Fitting a nanobody to an Alkalibacillus nucleotidyltransferase

How does a binder grip a surface where charged, polar and greasy side chains lie side by side? Covering nonpolar groups is generally favorable, but a polar group stripped of its water needs a new partner. A largely helical site on our target, a nucleotidyltransferase from Alkalibacillus, poses this problem to a nanobody.

Target sequence: MDSSKELRWKQRFDTFEQSFLMLAQYSEEIFEDDLEKAGFIHMFEVALEHGLNTIIDYLDAKNGVEVSSHRQAIKESAQYEFIANEQDWMKALNRQNLTHYIHTKKVIEQLVVDIQGQYYEQLKHFYVTLKEEKAS

Starting nanobody: EVQLVESGGGLVQPGGSLTLSCAASGSTDNIDIMAWYRQAPGKKRELVAGILSDGDPLYMDSVKGRFTISRDNAKNSVYLQMNSLRAEDTAVYYCAAIVETGISRTELYWGQGTLVTVSS

Folding the sequences together gives this model.
């Protein structure tokens, strides 16, 4: 086991934790306007990014797997307990990427609903599972 | 890198139908989203419809109910069935793909376009 790689994914996880806990404050919030919705989506984007980067470093640390994309990171990590639903992670990534190119009100509103109803639970499961592993 | 090739454009009467096809080749494993855009003379290129890798579609209001986007992942192809065509649908139609090209990096690739003309 390479101790520098173990430290790296754990440090990435600490960054994820900060962004996840911020997102978690709004997981059941009802948003009134487009600025609030955009802010919430941004919080999700930051948390998802840090979560995916944690997965990348985790895969490298545990079995030397090097990935070239977030999509590949999800595929390679599907066997681990911290991934509760591979397809939900793929959907989250797809919808995040969609918002970089398509900025309609409909896309924004649907993403808020899907984060609160689906993707947040994936990040929460990831958080709880890896927090326990990091502490052991 | 991804190459996109459109086909199926042509001349059609108002109320008619056309099916556009787009085949992707190259590094197709990292395609997240495929879409159709169009550009009418003198206007900016605009989104028409998109489809995610899981098959979930989205449509602009101007085409909803008339156009259907679909995807065949085994053939790396996307299709646009256009029904009840109107003169305002006249445009060059472009296939587009949003492709993950690295960690935290995506790029938008374009086809060369196929002309659709709706005229009596």
């Amino acid at each position: 086991m390479d101790s520098s790689k173990e430290l790296r994914w754990k440090q990435r996880f600490d960054t994820f934790e900060q962004s996840f806990l911020m997102l978690a404050q709004y997981s059941e919030e009802i948003f009134e306007d487009d600025l609030e919705k955009a802010g919430f989506i941004h919080m999700f984007e930051v948390a998802l990014e840090h979560g995916l980067n944690t997965i990348i470093d985790y895969l490298d640390a545990k079995n030397g797997v090097e990935v070239s994309s977030h999509r590949q990171a999800i595929k390679e990590s599907a066997q681990y307990e911290f991934i509760a639903n591979e397809q939900d992670w793929m959907k989250a990534l797809n919808r995040q990427n969609l918002t970089h190119y398509i900025h309609t009100k409909k896309v924004i509103e649907q993403l808020v609903v899907d984060i609160q109803g689906q993707y947040y639970e994936q990040l929460k499961h990831f958080y709880v599972t890896l927090k326990e592993e990091k502490a052991s | 890198e991804v190459q996109l090739v459109e086909s199926g454009g042509g001349l059609v009467q108002p109320g008619g139908s056309l099916t556009l096809s787009c085949a992707a080749s190259g590094s197709t494993d990292n395609i997240d989203i495929m879409a159709w855009y169009r550009q009418a003379p003198g206007k900016k290129r605009e989104l028409v419809a998109g489809i995610l890798s899981d098959g979930d579609p989205l449509y602009m209001d101007s085409v909803k109910g008339r156009f259907t986007i679909s995807r065949d992942n085994a053939k790396n192809s996307v299709y646009l069935q256009m029904n009840s065509l109107r003169a305002e649908d006249t445009a060059v139609y472009y296939c587009a793909a949003i492709v993950e090209t690295g960690i935290s990096r995506t790029e938008l690739y374009w086809g060369q376009g196929t002309l659709v003309t709706v005229s009596s």

All structures and binding outcomes here are computed predictions, untested by experiment. Numbering runs sequentially along each chain and follows no antibody scheme. Each mutant is compared with the parent sequence, meaning the best design so far.

1. Q: What happens to binding when the nanobody carries D54S and S104H? A: It is predicted to deteriorate sharply. In the parent sequence, Asp54 in the binder's CDR2 loop forms a salt bridge with target Arg95, and Ser104 in CDR3 hydrogen-bonds to target Glu49. The mutant cannot be placed reliably on the target, and we cannot apportion the blame. Neither mutation is kept.

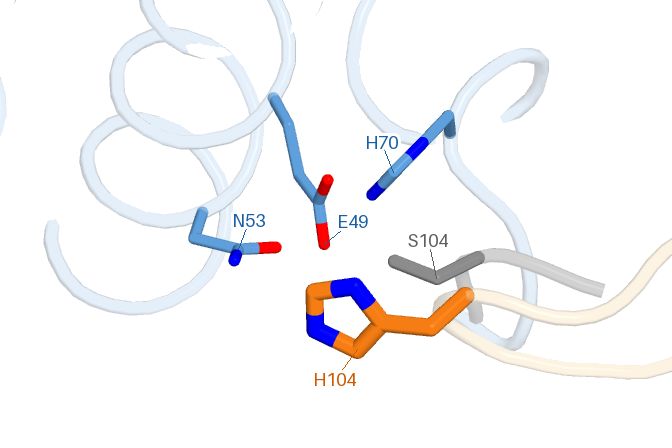
S104H is shown near target Glu49, Asn53 and His70, with the old side chain gray, the new one orange and target residues blue. Dashes in these pictures mark polar contacts in a single prediction; the text follows the consensus of the predictions, so the two can differ.

2. Q: Does binding go down after L52F? A: No, predicted binding goes up. Leu52 in CDR2 rests against target Asn94 and Arg95; phenylalanine keeps both and reaches Leu98, suggesting that its ring covers this helical patch more fully. Elsewhere, binder Ser53 gains a hydrogen bond to target Arg71, while binder Leu58 loses contact with Leu98. This mutant becomes the parent sequence.

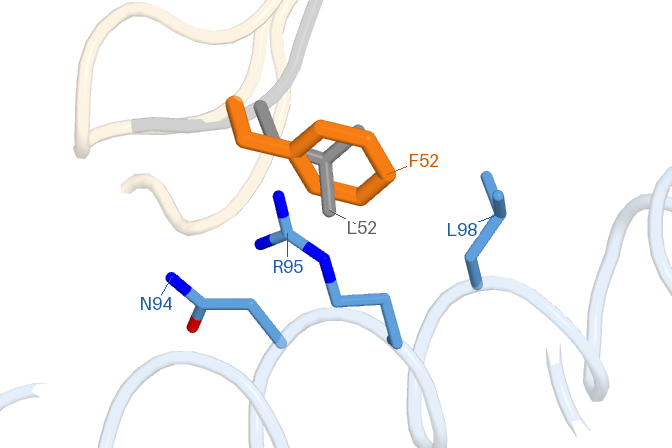
L52F is shown with target Asn94, Arg95 and Leu98.

3. Q: How does binding shift, if at all, with I98M and S104H? A: It shifts far downward in the prediction, so both are dropped. In CDR3, Ile98 normally touches target Leu98 and Tyr101, and Ser104 bonds to target Glu49, but the mutant has no dependable bound structure. Two setbacks now share His104, which casts suspicion on its bulk without isolating it.

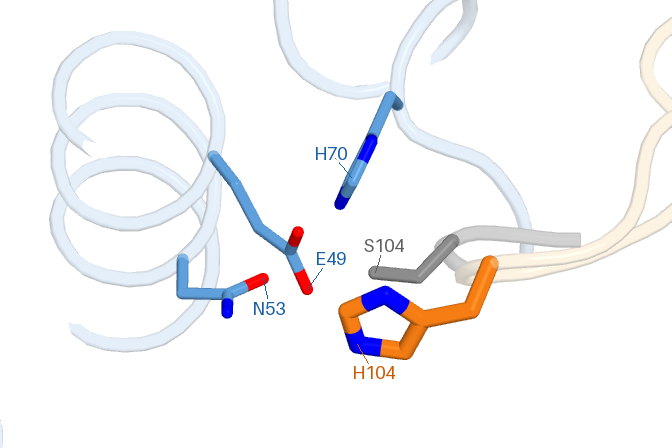
S104H is shown beside target Glu49, Asn53 and His70.

4. Q: Should I103F and T106N go into affinity maturation? A: No; together they are predicted to undermine binding severely. In CDR3, Phe103 keeps isoleucine's contacts with target Ile56, Val67, Ser68 and Ser69 and adds His70. Binder Asn106 loses threonine's contact with target Asn97 and one hydrogen bond to Tyr101. Those losses or an awkwardly fitting ring could be responsible.

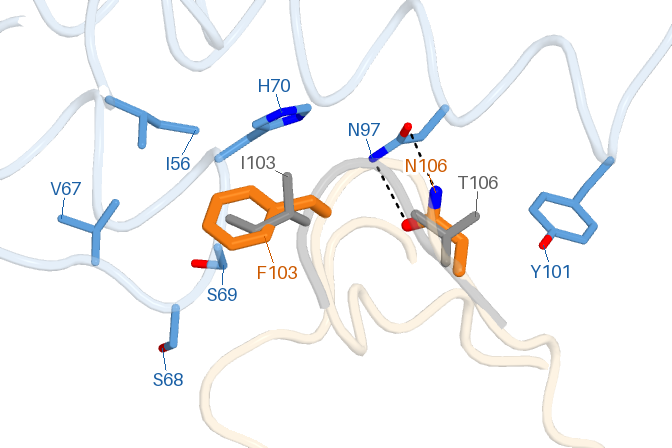
I103F and T106N are shown with target Ile56, Val67, Ser68, Ser69, His70, Asn97 and Tyr101.

5. Q: Can we order F52V without worrying about losing binding? A: No, binding is expected to drop steeply, and we keep Phe52. Its ring lies across target Asn94, Arg95 and Leu98, whereas the valine mutant finds no convincing placement. A short, branched side chain probably cannot span this patch.

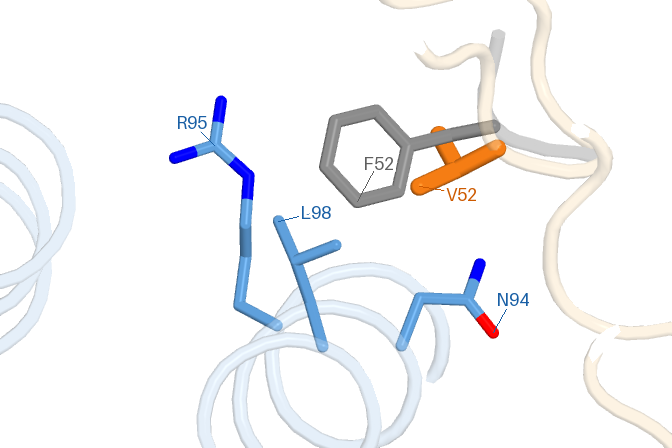
F52V is shown with target Asn94, Arg95 and Leu98.

6. Q: Does D32F weaken the interaction? A: Yes, the modelled interaction weakens greatly, and the mutant is set aside. Asp32 in CDR1 pairs with target Arg71, touches Asn94 and hydrogen-bonds to Asn97. The mutant's contacts are too uncertain to describe, but a large nonpolar ring plausibly suits these polar neighbors poorly.

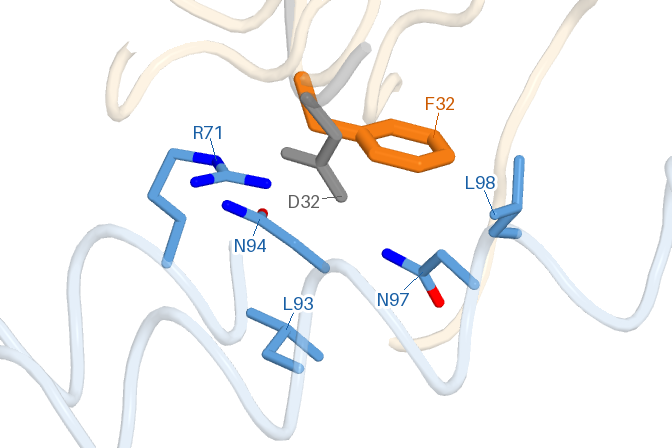
D32F is shown with target Arg71, Leu93, Asn94, Asn97 and Leu98.

7. Q: What becomes of binding with N30Y? A: It is predicted to deteriorate, so Asn30 stays. This CDR1 residue only grazes target Ser69 and Arg71, while tyrosine settles against Arg71. The arginine gains a salt bridge with binder Glu100 but loses its links to binder Asp32 and Ser53. The rearrangement apparently costs more than the new contact returns.

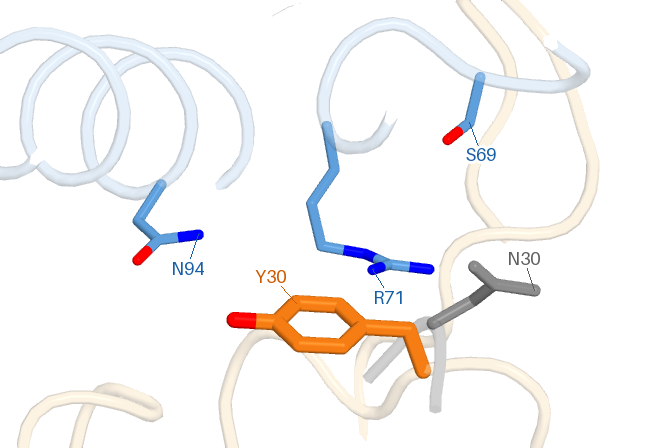
N30Y is shown with target Ser69, Arg71 and Asn94.

8. Q: After E107Q, does binding go down? A: No, it stays about level in the prediction. Glutamate and glutamine at this CDR3 position both make a backbone hydrogen bond with target Tyr101, which presumably does not need the charge. The parent sequence stands.

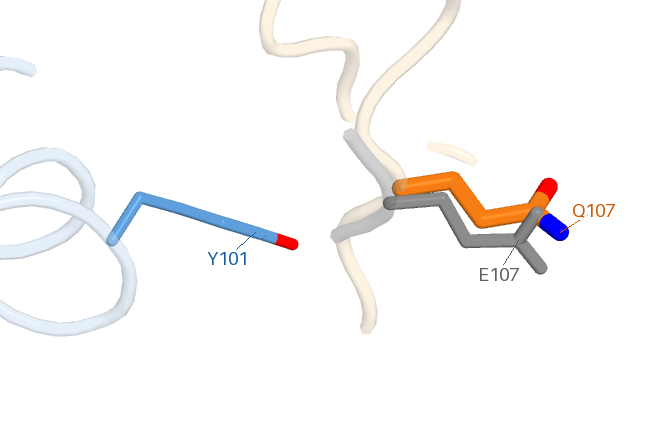
E107Q is shown with target Tyr101.

9. Q: Which way, if any, does D32S shift binding? A: Predicted binding shifts upward. Serine trades the CDR1 aspartate's salt bridge with target Arg71 for a hydrogen bond, keeps the bond to Asn97 and adds one to Asn94. Binder Asp54 also gains a bond to Asn94, and binder Asp56 a salt bridge with target Lys91. A small polar group seems more useful here than a charge. D32S joins the parent sequence.

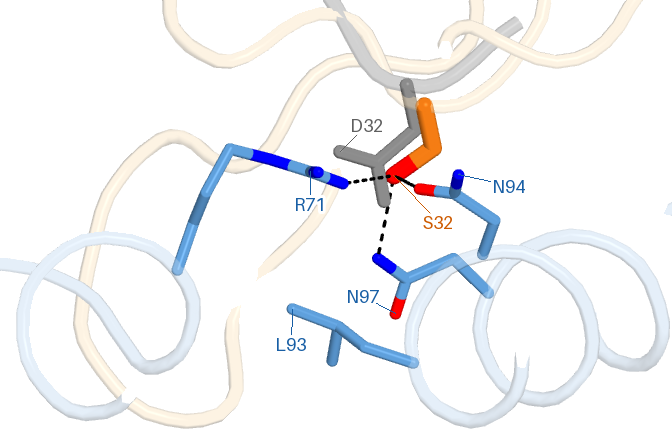
D32S is shown with target Arg71, Leu93, Asn94 and Asn97.

10. Q: Do I33F and D54E belong in affinity maturation? A: Yes; the pair is predicted to boost binding, and both are carried forward. In CDR1, Phe33 retains isoleucine's contact with target Leu98 and adds Ile102. In CDR2, Glu54 preserves aspartate's contacts with target Lys91, Asn94 and Arg95. Broader nonpolar coverage is a plausible reason, but neither mutation is tested alone.

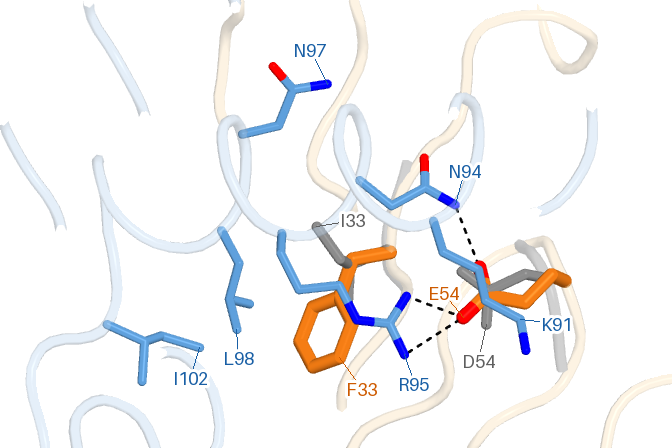
D54E and I33F are shown with target Lys91, Asn94, Arg95, Asn97, Leu98 and Ile102.

11. Q: Could we order F52N with S104T and count on keeping binding? A: No, computed binding falls sharply, and neither is kept. Binder Asn52 merely brushes target Asn94, giving up the ring's packing, and binder Glu54 loses its hold on target Lys91, Asn94 and Arg95. In CDR3, Thr104 lacks serine's bond to target Glu49. Either mutation could contribute.

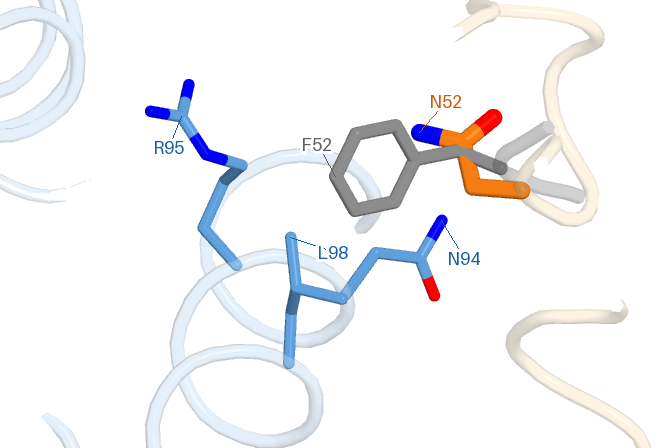
F52N is shown with target Asn94, Arg95 and Leu98.

12. Q: Does T106I loosen the interaction? A: No, the modelled interaction is essentially unaffected. Isoleucine gives up the CDR3 threonine's hydrogen bonds to target Tyr101, but still lies against Asn97 and Tyr101 and now meets His100. Added packing may offset the lost bonds. The parent sequence keeps Thr106.

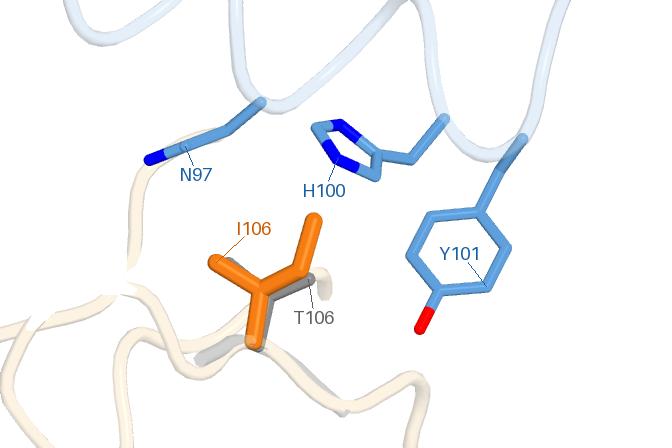
T106I is shown with target Asn97, His100 and Tyr101.

13. Q: What happens when the binder carries S104T and L108W? A: Predicted binding deteriorates greatly, so both CDR3 mutations are dropped. Thr104 again lacks the bond to target Glu49. Trp108 touches target Tyr101 as leucine does, but binder Glu107 loses its backbone bond to that tyrosine. Extra bulk at either position might displace the loop.

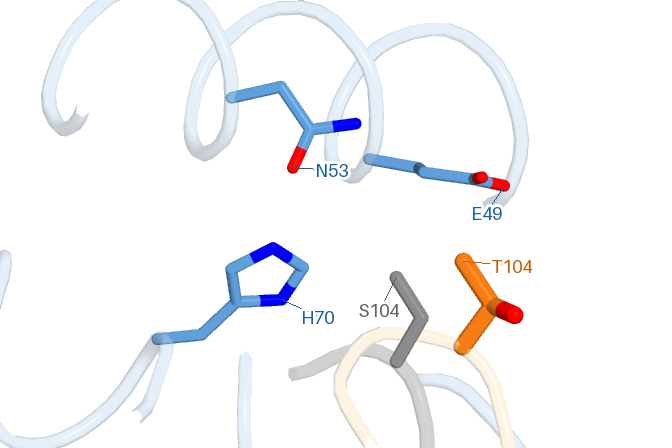
S104T is shown with target Glu49, Asn53 and His70.

14. Q: Does binding go down with F52V in the present parent sequence? A: Yes, it is predicted to go far down, and Phe52 stays. Valine loses target Asn94 and Arg95 and scarcely reaches Leu98. The salt bridges from binder Glu54 and Asp56 also vanish, suggesting that the ring helps position CDR2's acidic residues.

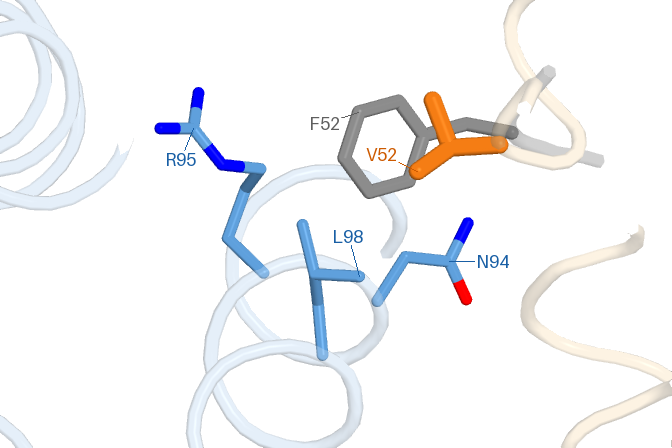
F52V is shown beside target Asn94, Arg95 and Leu98.

15. Q: How, if at all, does binding shift with S104G? A: It hardly shifts in the prediction, and the parent sequence stands. Glycine loses the CDR3 serine's hydrogen bond to target Glu49 and only skims His70. That bond therefore looks dispensable; if histidine or threonine does harm here, size or shape is the likelier cause.

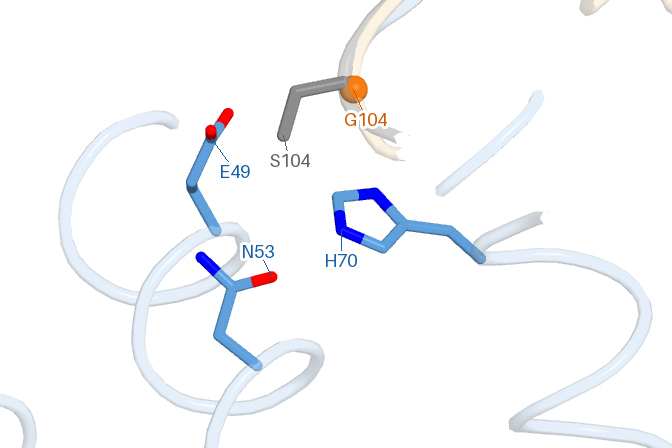
S104G is shown with target Glu49, Asn53 and His70.

16. Q: Should G102Q go into affinity maturation? A: It is optional; predicted binding is about the same, and it is not adopted. Gly102 in CDR3 sits at the fringe of target Ser68 and Ser69, and glutamine makes only glancing contact with Ser68. A new hydrogen bond between binder Asn30 and target Ser69 brings no evident benefit.

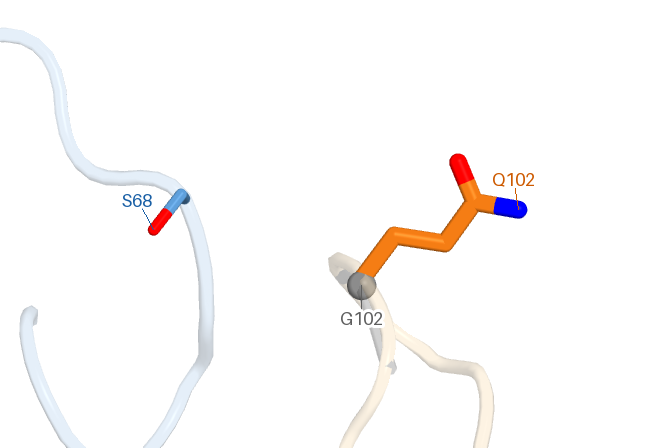
G102Q is shown with target Ser68.

The best design overall is mutant 10, which carries D32S, I33F, L52F and D54E. It is predicted to bind far better than the starting nanobody, with a confidently modelled interface.

Final sequence: EVQLVESGGGLVQPGGSLTLSCAASGSTDNISFMAWYRQAPGKKRELVAGIFSEGDPLYMDSVKGRFTISRDNAKNSVYLQMNSLRAEDTAVYYCAAIVETGISRTELYWGQGTLVTVSS

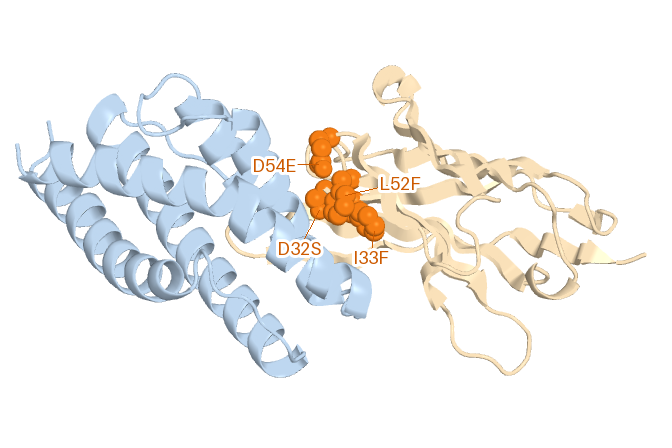
The final complex is shown with the target pale blue, the binder pale orange and the side chains changed by D32S, I33F, L52F and D54E as orange spheres.

What, then, does this target want? The predictions favor broad nonpolar cover around target Leu98. The clearest case is binder Phe52, which outperforms leucine and far outperforms valine. Binder Phe33, favored together with Glu54, extends that cover to target Ile102. Acidic side chains at binder positions 54 and 56 meet the target's Lys91 and Arg95 patch, while framework Asp61 pairs with target Lys106.

At binder position 32, the predictions prefer small, polar serine. Its exact hydrogen bonds are uncertain: the final model shows it simply resting on target Asn97, with binder Glu100 engaging target Arg71. In CDR3, Ile98, Thr106 and Leu108 gather around target Tyr101, and Ile103 lies against target Ile56, Ser68 and Ser69. The binder tolerates isoleucine at 106, glycine at 104 and glutamine at 102 or 107, without predicted gain.

The predictions argue against shrinking binder residue 52 or putting an aromatic ring at 30 or 32. Less certainly, because the evidence comes from paired mutations, they also disfavor a polar residue at 52, I103F combined with T106N, and side chains larger than serine at 104.